Student: The target is an ArsR/SmtB family transcription factor from Alphaproteobacteria, and the design is a 71-residue minibinder.

Target sequence: MPNQDAHVAKMFHAMGDATRLGVVERLARGPAPVGELFGAVSMTLPSFLQHLRLLEDCGIIQSEKVGRVRTCSLQPDGLSAAKSWIDVQRSAWASRLEALEDYVAEASRNDPGKDRHG

Starting binder: DEDEKEIVKEILESMEPVLKNMKKSADDEIAEEIEEVLEEIKEILENYNKKAALKVFDKAVDLMEKYIFNN

Here is the predicted structure of the unmutated complex.
Amino acid sequence: MPNQDAHVAKMFHAMGDATRLGVVERLARGPAPVGELFGAVSMTLPSFLQHLRLLEDCGIIQSEKVGRVRTCSLQPDGLSAAKSWIDVQRSAWASRLEALEDYVAEASRNDPGKDRHG
Amino acid sequence: DEDEKEIVKEILESMEPVLKNMKKSADDEIAEEIEEVLEEIKEILENYNKKAALKVFDKAVDLMEKYIFNN
């Protein structure tokens, strides 16, 4: 079973770094080649590529060859995993409330006095 | 549930650095809104409430979409 909780946590961990957030913000304006992204930071190329790999691994960005240049872009559904996670939690909460209602209804049938309040 | 509580708290904790970095580049009004969410997260991490946690999570995601993705 896919672990959506760990995926969402990993996604936010990846964006929690100033360098990686800066990359995401730049790519929100459109795709960019790796060389342009690297030119905007003050670190070694291996360190920078590791940052890009973290973002790719959690599905925040993607990269592809455009001619001879490797170009990064945002995944179009950026935070959709986080929004889906919220929906799953809300559905689970609603299901627990429904089960409680069934339990209360069953208890009321066995003891009508409990139902006089509502 | 203890397992559910730990998972929700872990996800909320993971959002704190993102919000802190967003705040550094935000204007005063937006920075104040972010700080408010950060304080709500801190409170939930100390005194867990699932309903409040989901509300704060939703607010945090909306802020991130608005100011990171410019949507």

How does the binder sit?

Tutor: Its first and third helices lie against a mostly helical surface. On helix 1, I11, M15 and V18 meet the target around F12 and M15. On helix 3, F57 nestles among target V8, F12, A82, W85 and I86, while several acidic side chains pair with target K83 and R90. All the structures and binding changes here are computed, not measured.

Student: Binder F69 rests on target L74, G78 and L79. Could F69→E cost the binder some of its grip?

Tutor: Yes, the predicted grip loosens greatly, and no reliable pose emerges. A carboxylate is probably a poor replacement for a ring covering leucines.

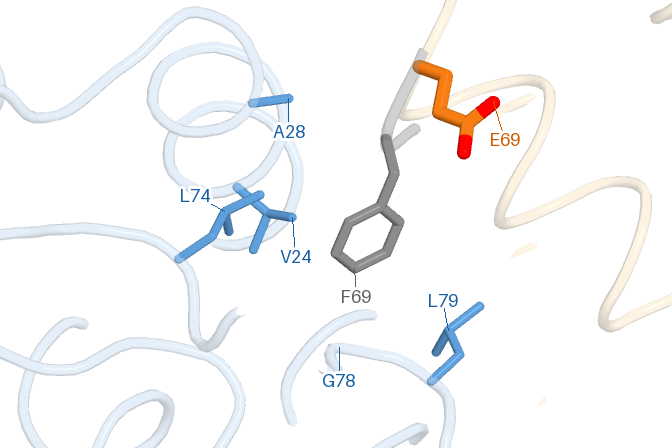
F69→E overlaid on the earlier pose near target L74, G78 and L79, with the old side chain gray, the new one orange and target residues blue. These views use one predicted model apiece and draw its polar contacts as dashes; the text counts only contacts that most of the models share.

Student: Binder S14 touches target H13. Is the S14→F variant worse than the incumbent, our best design so far?

Tutor: Yes, far worse in the prediction, with no trustworthy placement. The ring may be too bulky to fit against that target helix.

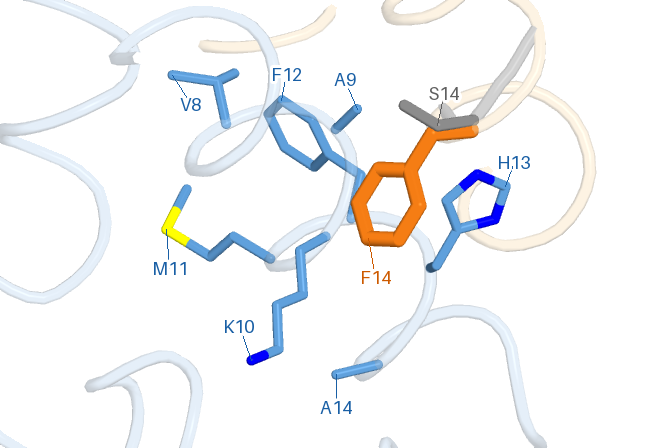
S14→F overlaid on the earlier pose near target A9, F12 and H13.

Student: Binder M15 leans on target F12. What does M15→A do to binding?

Tutor: Predicted binding is essentially unchanged, so methionine stays. Alanine only grazes F12, which suggests the long side chain contributes little.

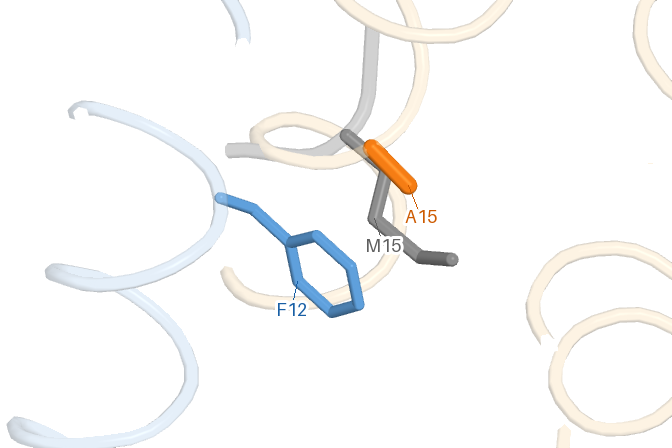
M15→A beside target F12.

Student: Binder N21 hydrogen-bonds to the target's G16 backbone and touches A18 and L21. What is the expected effect of N21→S?

Tutor: It is expected to diminish binding. Serine keeps L21 and hydrogen-bonds to target E25, but loses G16 and A18. The new bond apparently does not compensate.

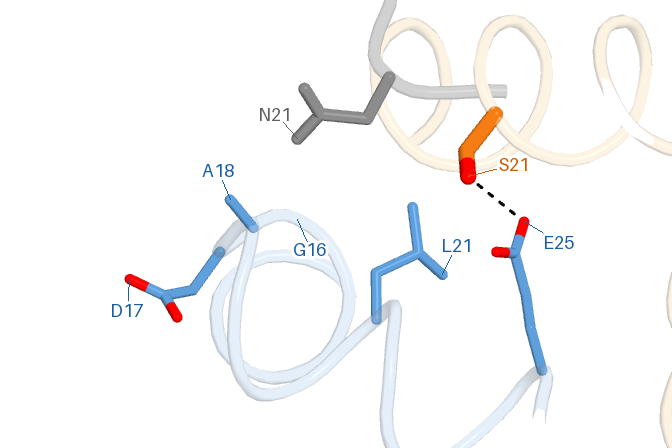
N21→S near target G16, A18, L21 and E25.

Student: Could N21→I, giving up that same backbone bond, weaken the grip?

Tutor: No, the modelled grip stays about the same, and asparagine remains. Isoleucine lies against target G16, D17, A18 and L21, so close packing can seemingly stand in for the hydrogen bond.

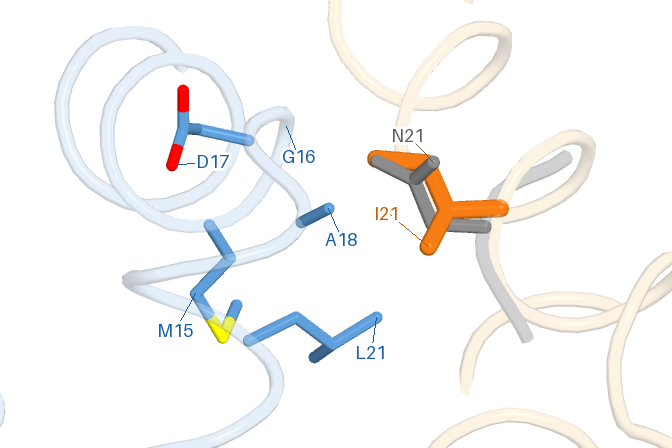
N21→I near target G16, D17, A18 and L21.

Student: N21→Q keeps the amide on a longer arm. Is that variant worse than the incumbent?

Tutor: Yes, it is predicted to be worse. Glutamine touches only target A18. Both weaker variants here lose G16, so staying against that backbone may matter more than polarity.

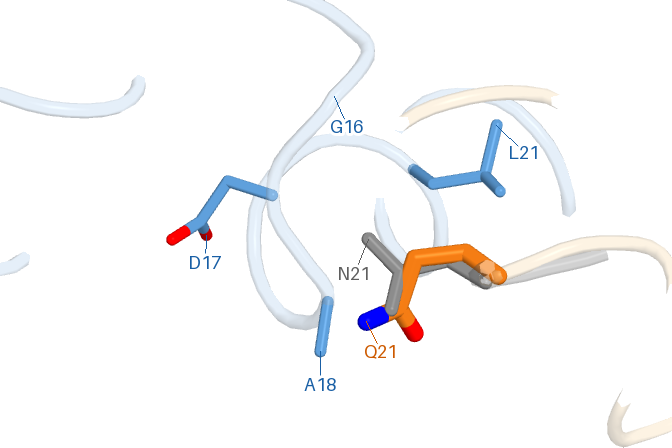
N21→Q near target G16, A18 and L21.

Student: Binder I68 contacts target V24. What follows from I68→L?

Tutor: Computed binding becomes stronger, making this the incumbent. Leucine touches both V24 and E25 on the target. Binder M22 now reaches target L21, and binder Y67 hydrogen-bonds to target E25, while binder F69 trades target L79 for A28. Branching farther from the backbone may let the helix settle better.

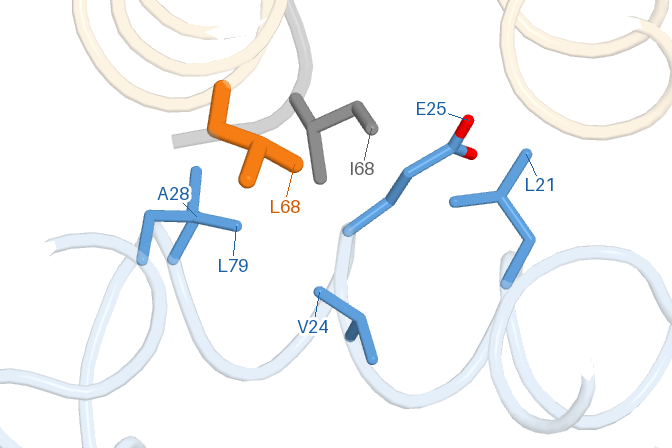
I68→L near target L21, V24, E25 and A28.

Student: Binder F57 sits among target V8, F12, A82, W85 and I86. What should we expect from F57→N?

Tutor: A large predicted loss of binding. Asparagine retains only I86. A small polar group presumably leaves this greasy pocket underfilled.

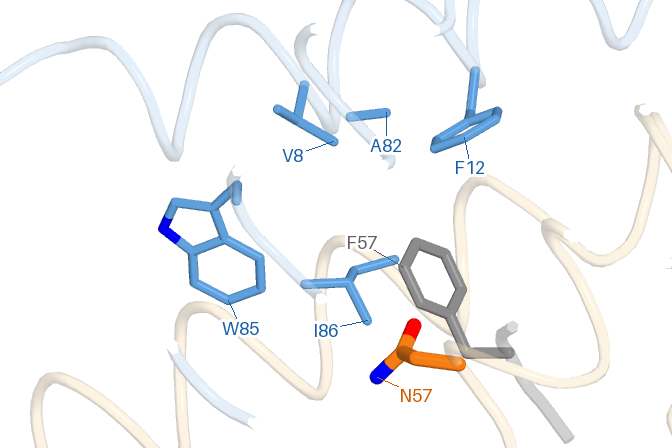
F57→N amid target V8, F12, A82, W85 and I86.

Student: In the incumbent, binder V18 touches target F12 and M15. Could V18→A loosen the hold?

Tutor: Yes, the modelled hold loosens. Alanine keeps target M15 but misses F12, so valine's extra methyl groups appear to provide useful packing.

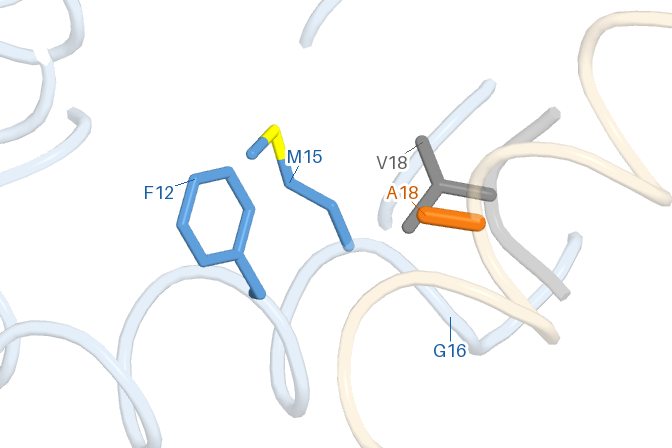
V18→A near target F12, M15 and G16.

Student: Binder Y67 lies against target E25 and hydrogen-bonds to it. Is the Y67→T variant worse?

Tutor: No, it is predicted to be far better and becomes the incumbent, retaining L68. Threonine only brushes target A28, but binder S25 now hydrogen-bonds to target E25, and binder F69 returns from target A28 to L79. Removing the ring may allow better seating, though threonine's own contacts do not explain the gain.

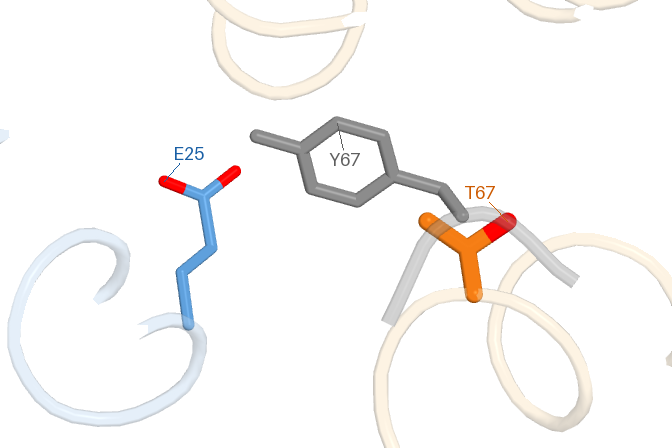
Y67→T near target E25.

Student: Binder M15 still rests on target F12. What consequence does M15→K have?

Tutor: Predicted binding becomes much weaker, with no dependable pose. Since alanine is tolerated, the likely trouble is placing a charge beside the aromatic ring.

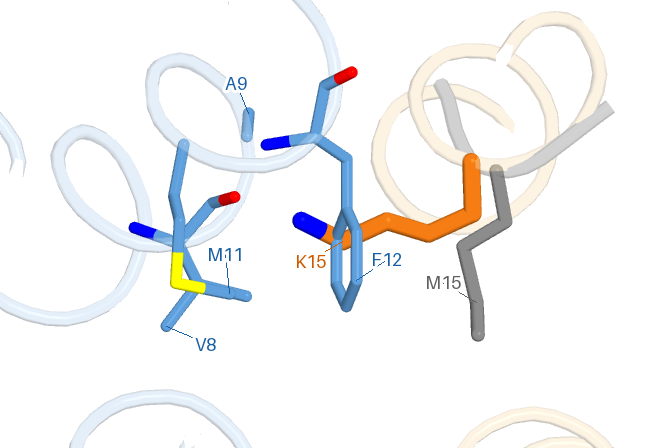
M15→K overlaid on the earlier pose near target V8, A9, M11 and F12.

Student: Binder S14 now just skims target A9, F12 and H13. In short, what would S14→N do?

Tutor: It is expected to have little effect, so serine stays. Asparagine hydrogen-bonds to the target's A9 backbone and contacts F12 and H13, but binder V18 loses target F12. There seems to be room for a modest side chain, without any net benefit.

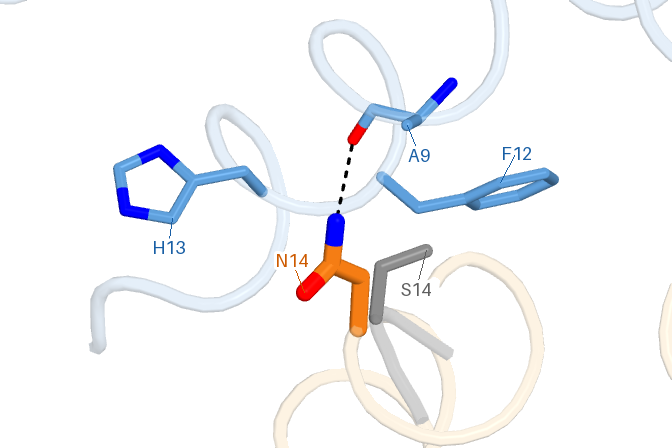
S14→N near target A9, F12 and H13.

Student: Binder E65 touches target L79 and forms a salt bridge with K83. Could E65→M cost some grip?

Tutor: Yes, a great deal in the prediction. Methionine keeps L79 but cannot pair with the lysine. Binder D58 and D62 bridge to target K83 instead, yet that apparently cannot replace an acid at position 65.

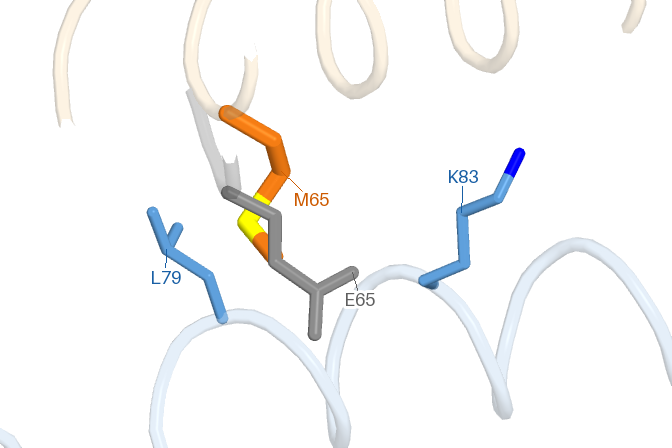
E65→M beside target L79 and K83.

Student: Binder K50 is close to target R96, a like charge. Is the K50→E variant worse than the incumbent?

Tutor: Yes, its computed binding is far worse. Glutamate forms a salt bridge with R96 and touches target W93, so the contacts do not explain the loss.

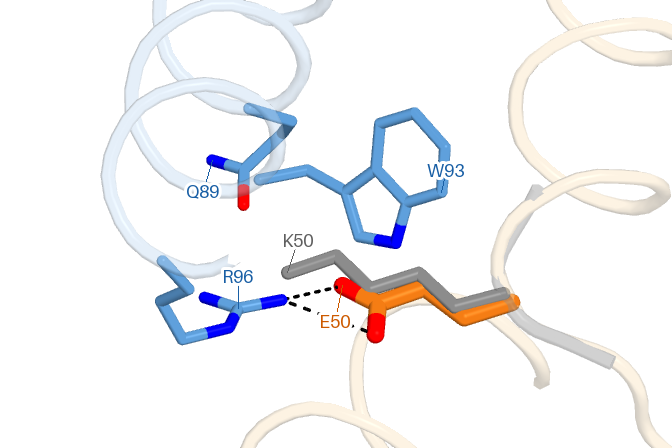
K50→E near target Q89, W93 and R96.

Student: Binder V61 rests against target K83. How does V61→F affect binding?

Tutor: Modelled binding becomes much weaker. The ring reaches target F12, A82, K83 and I86, but binder F57 loses F12 and A82. The two phenylalanines probably compete for one pocket.

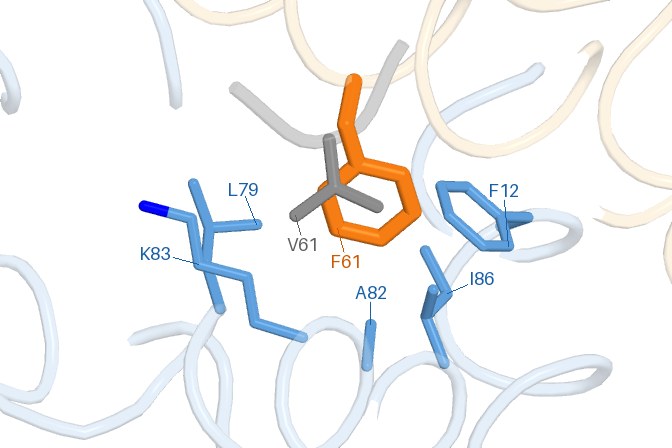
V61→F amid target F12, A82, K83 and I86.

Student: Binder F69 covers target L74, G78 and L79. What is the expected effect of F69→S?

Tutor: It is expected to diminish binding sharply. Serine makes no lasting contact with the target. As glutamate also fares badly, losing the hydrophobic ring is the likely common cause.

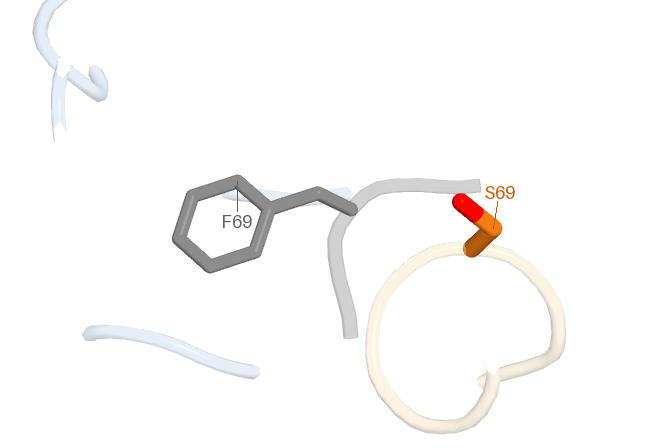
F69→S with the old binder overlaid on the new pose, and no target residue close enough to draw.

Student: Binder M64 touches target F12. Could M64→I weaken the grip?

Tutor: Yes, the predicted grip loosens greatly. Isoleucine still touches F12, but binder I11 loses that ring, and binder S25 loses its bond to target E25. A stiffer, branched side chain may disturb the surrounding fit.

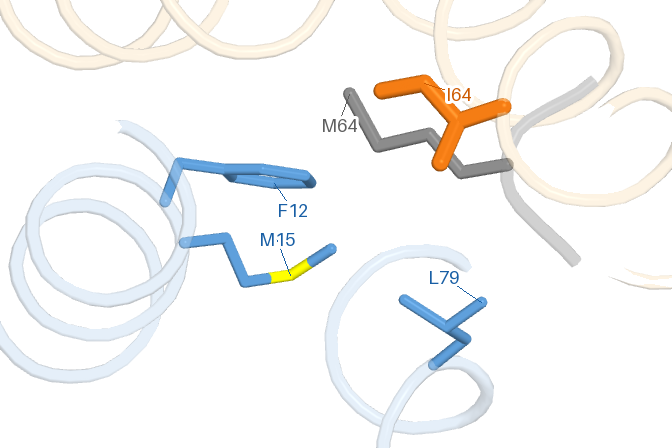
M64→I near target F12, M15 and L79.

Student: Binder F57 currently contacts target F12, A82, W85 and I86. Is the F57→M variant worse?

Tutor: No, the two are comparable in the prediction, and phenylalanine stays. Methionine keeps W85 and I86. Taken with the asparagine result, this suggests hydrophobic bulk matters more than aromaticity.

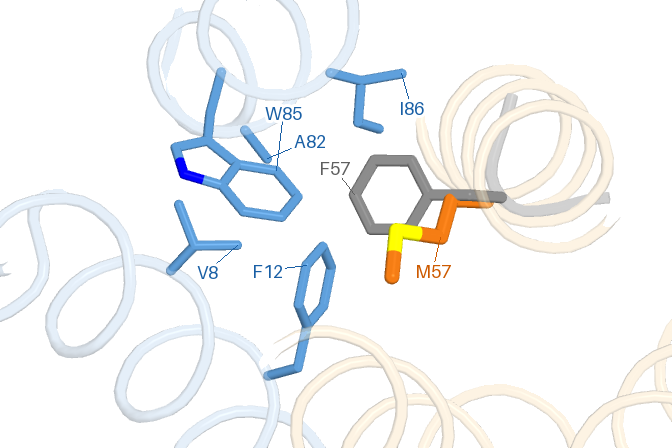
F57→M amid target F12, A82, W85 and I86.

Student: Binder V18 sits against target F12 and M15. What does V18→Y do?

Tutor: Predicted binding becomes much weaker, and no convincing pose is found. Tyrosine is probably too large and alanine too small, pointing to a snug site.

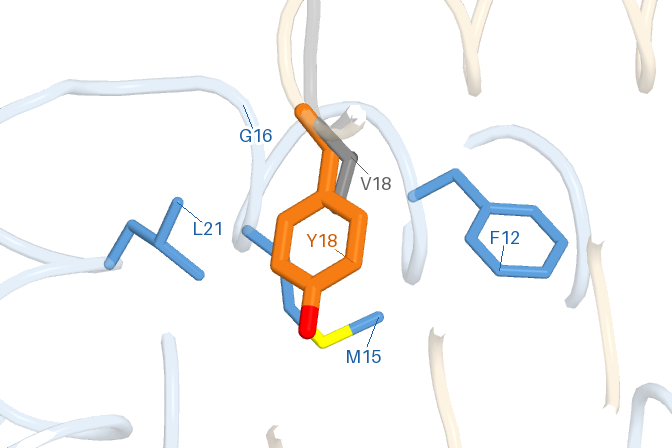
V18→Y overlaid on the earlier pose near target F12, M15, G16 and L21.

Student: Which design comes out best overall?

Tutor: The one carrying Y67→T/I68→L. It is predicted to bind far better than the start, with a confidently modelled interface.

Final binder: DEDEKEIVKEILESMEPVLKNMKKSADDEIAEEIEEVLEEIKEILENYNKKAALKVFDKAVDLMEKTLFNN

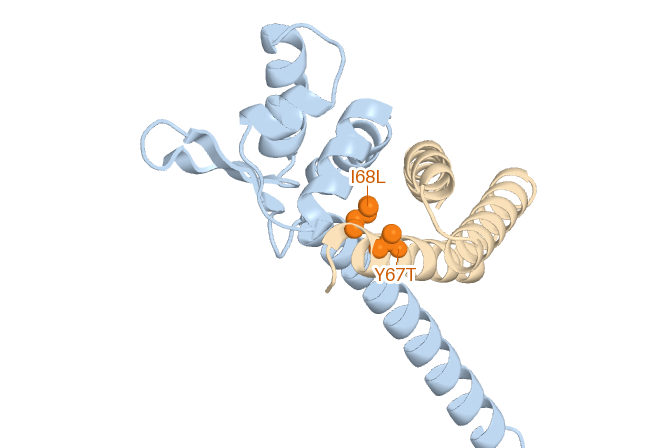
The final complex, with the target pale blue, the binder pale orange and the side chains changed from the start as orange spheres.

Student: So what does this target want from a binder?

Tutor: The predictions favor a closely fitted hydrophobic core around target F12, W85 and I86. On the binder, that means phenylalanine or methionine at 57, valine at 18 and 61, and methionine over isoleucine at 64. They also favor F69 over the target's L74 and L79, and E65 paired with target K83. Near target V24 and E25, leucine is preferred at binder position 68 and threonine over tyrosine at 67. Position 21 does best with asparagine or isoleucine against target G16.

They argue against large rings at binder positions 14, 18 and 61, lysine at 15, glutamate at 50, and polar replacements at 57 or 69. Extra contacts or a new salt bridge do not by themselves improve predicted binding, so judge each substitution by how the whole interface fits.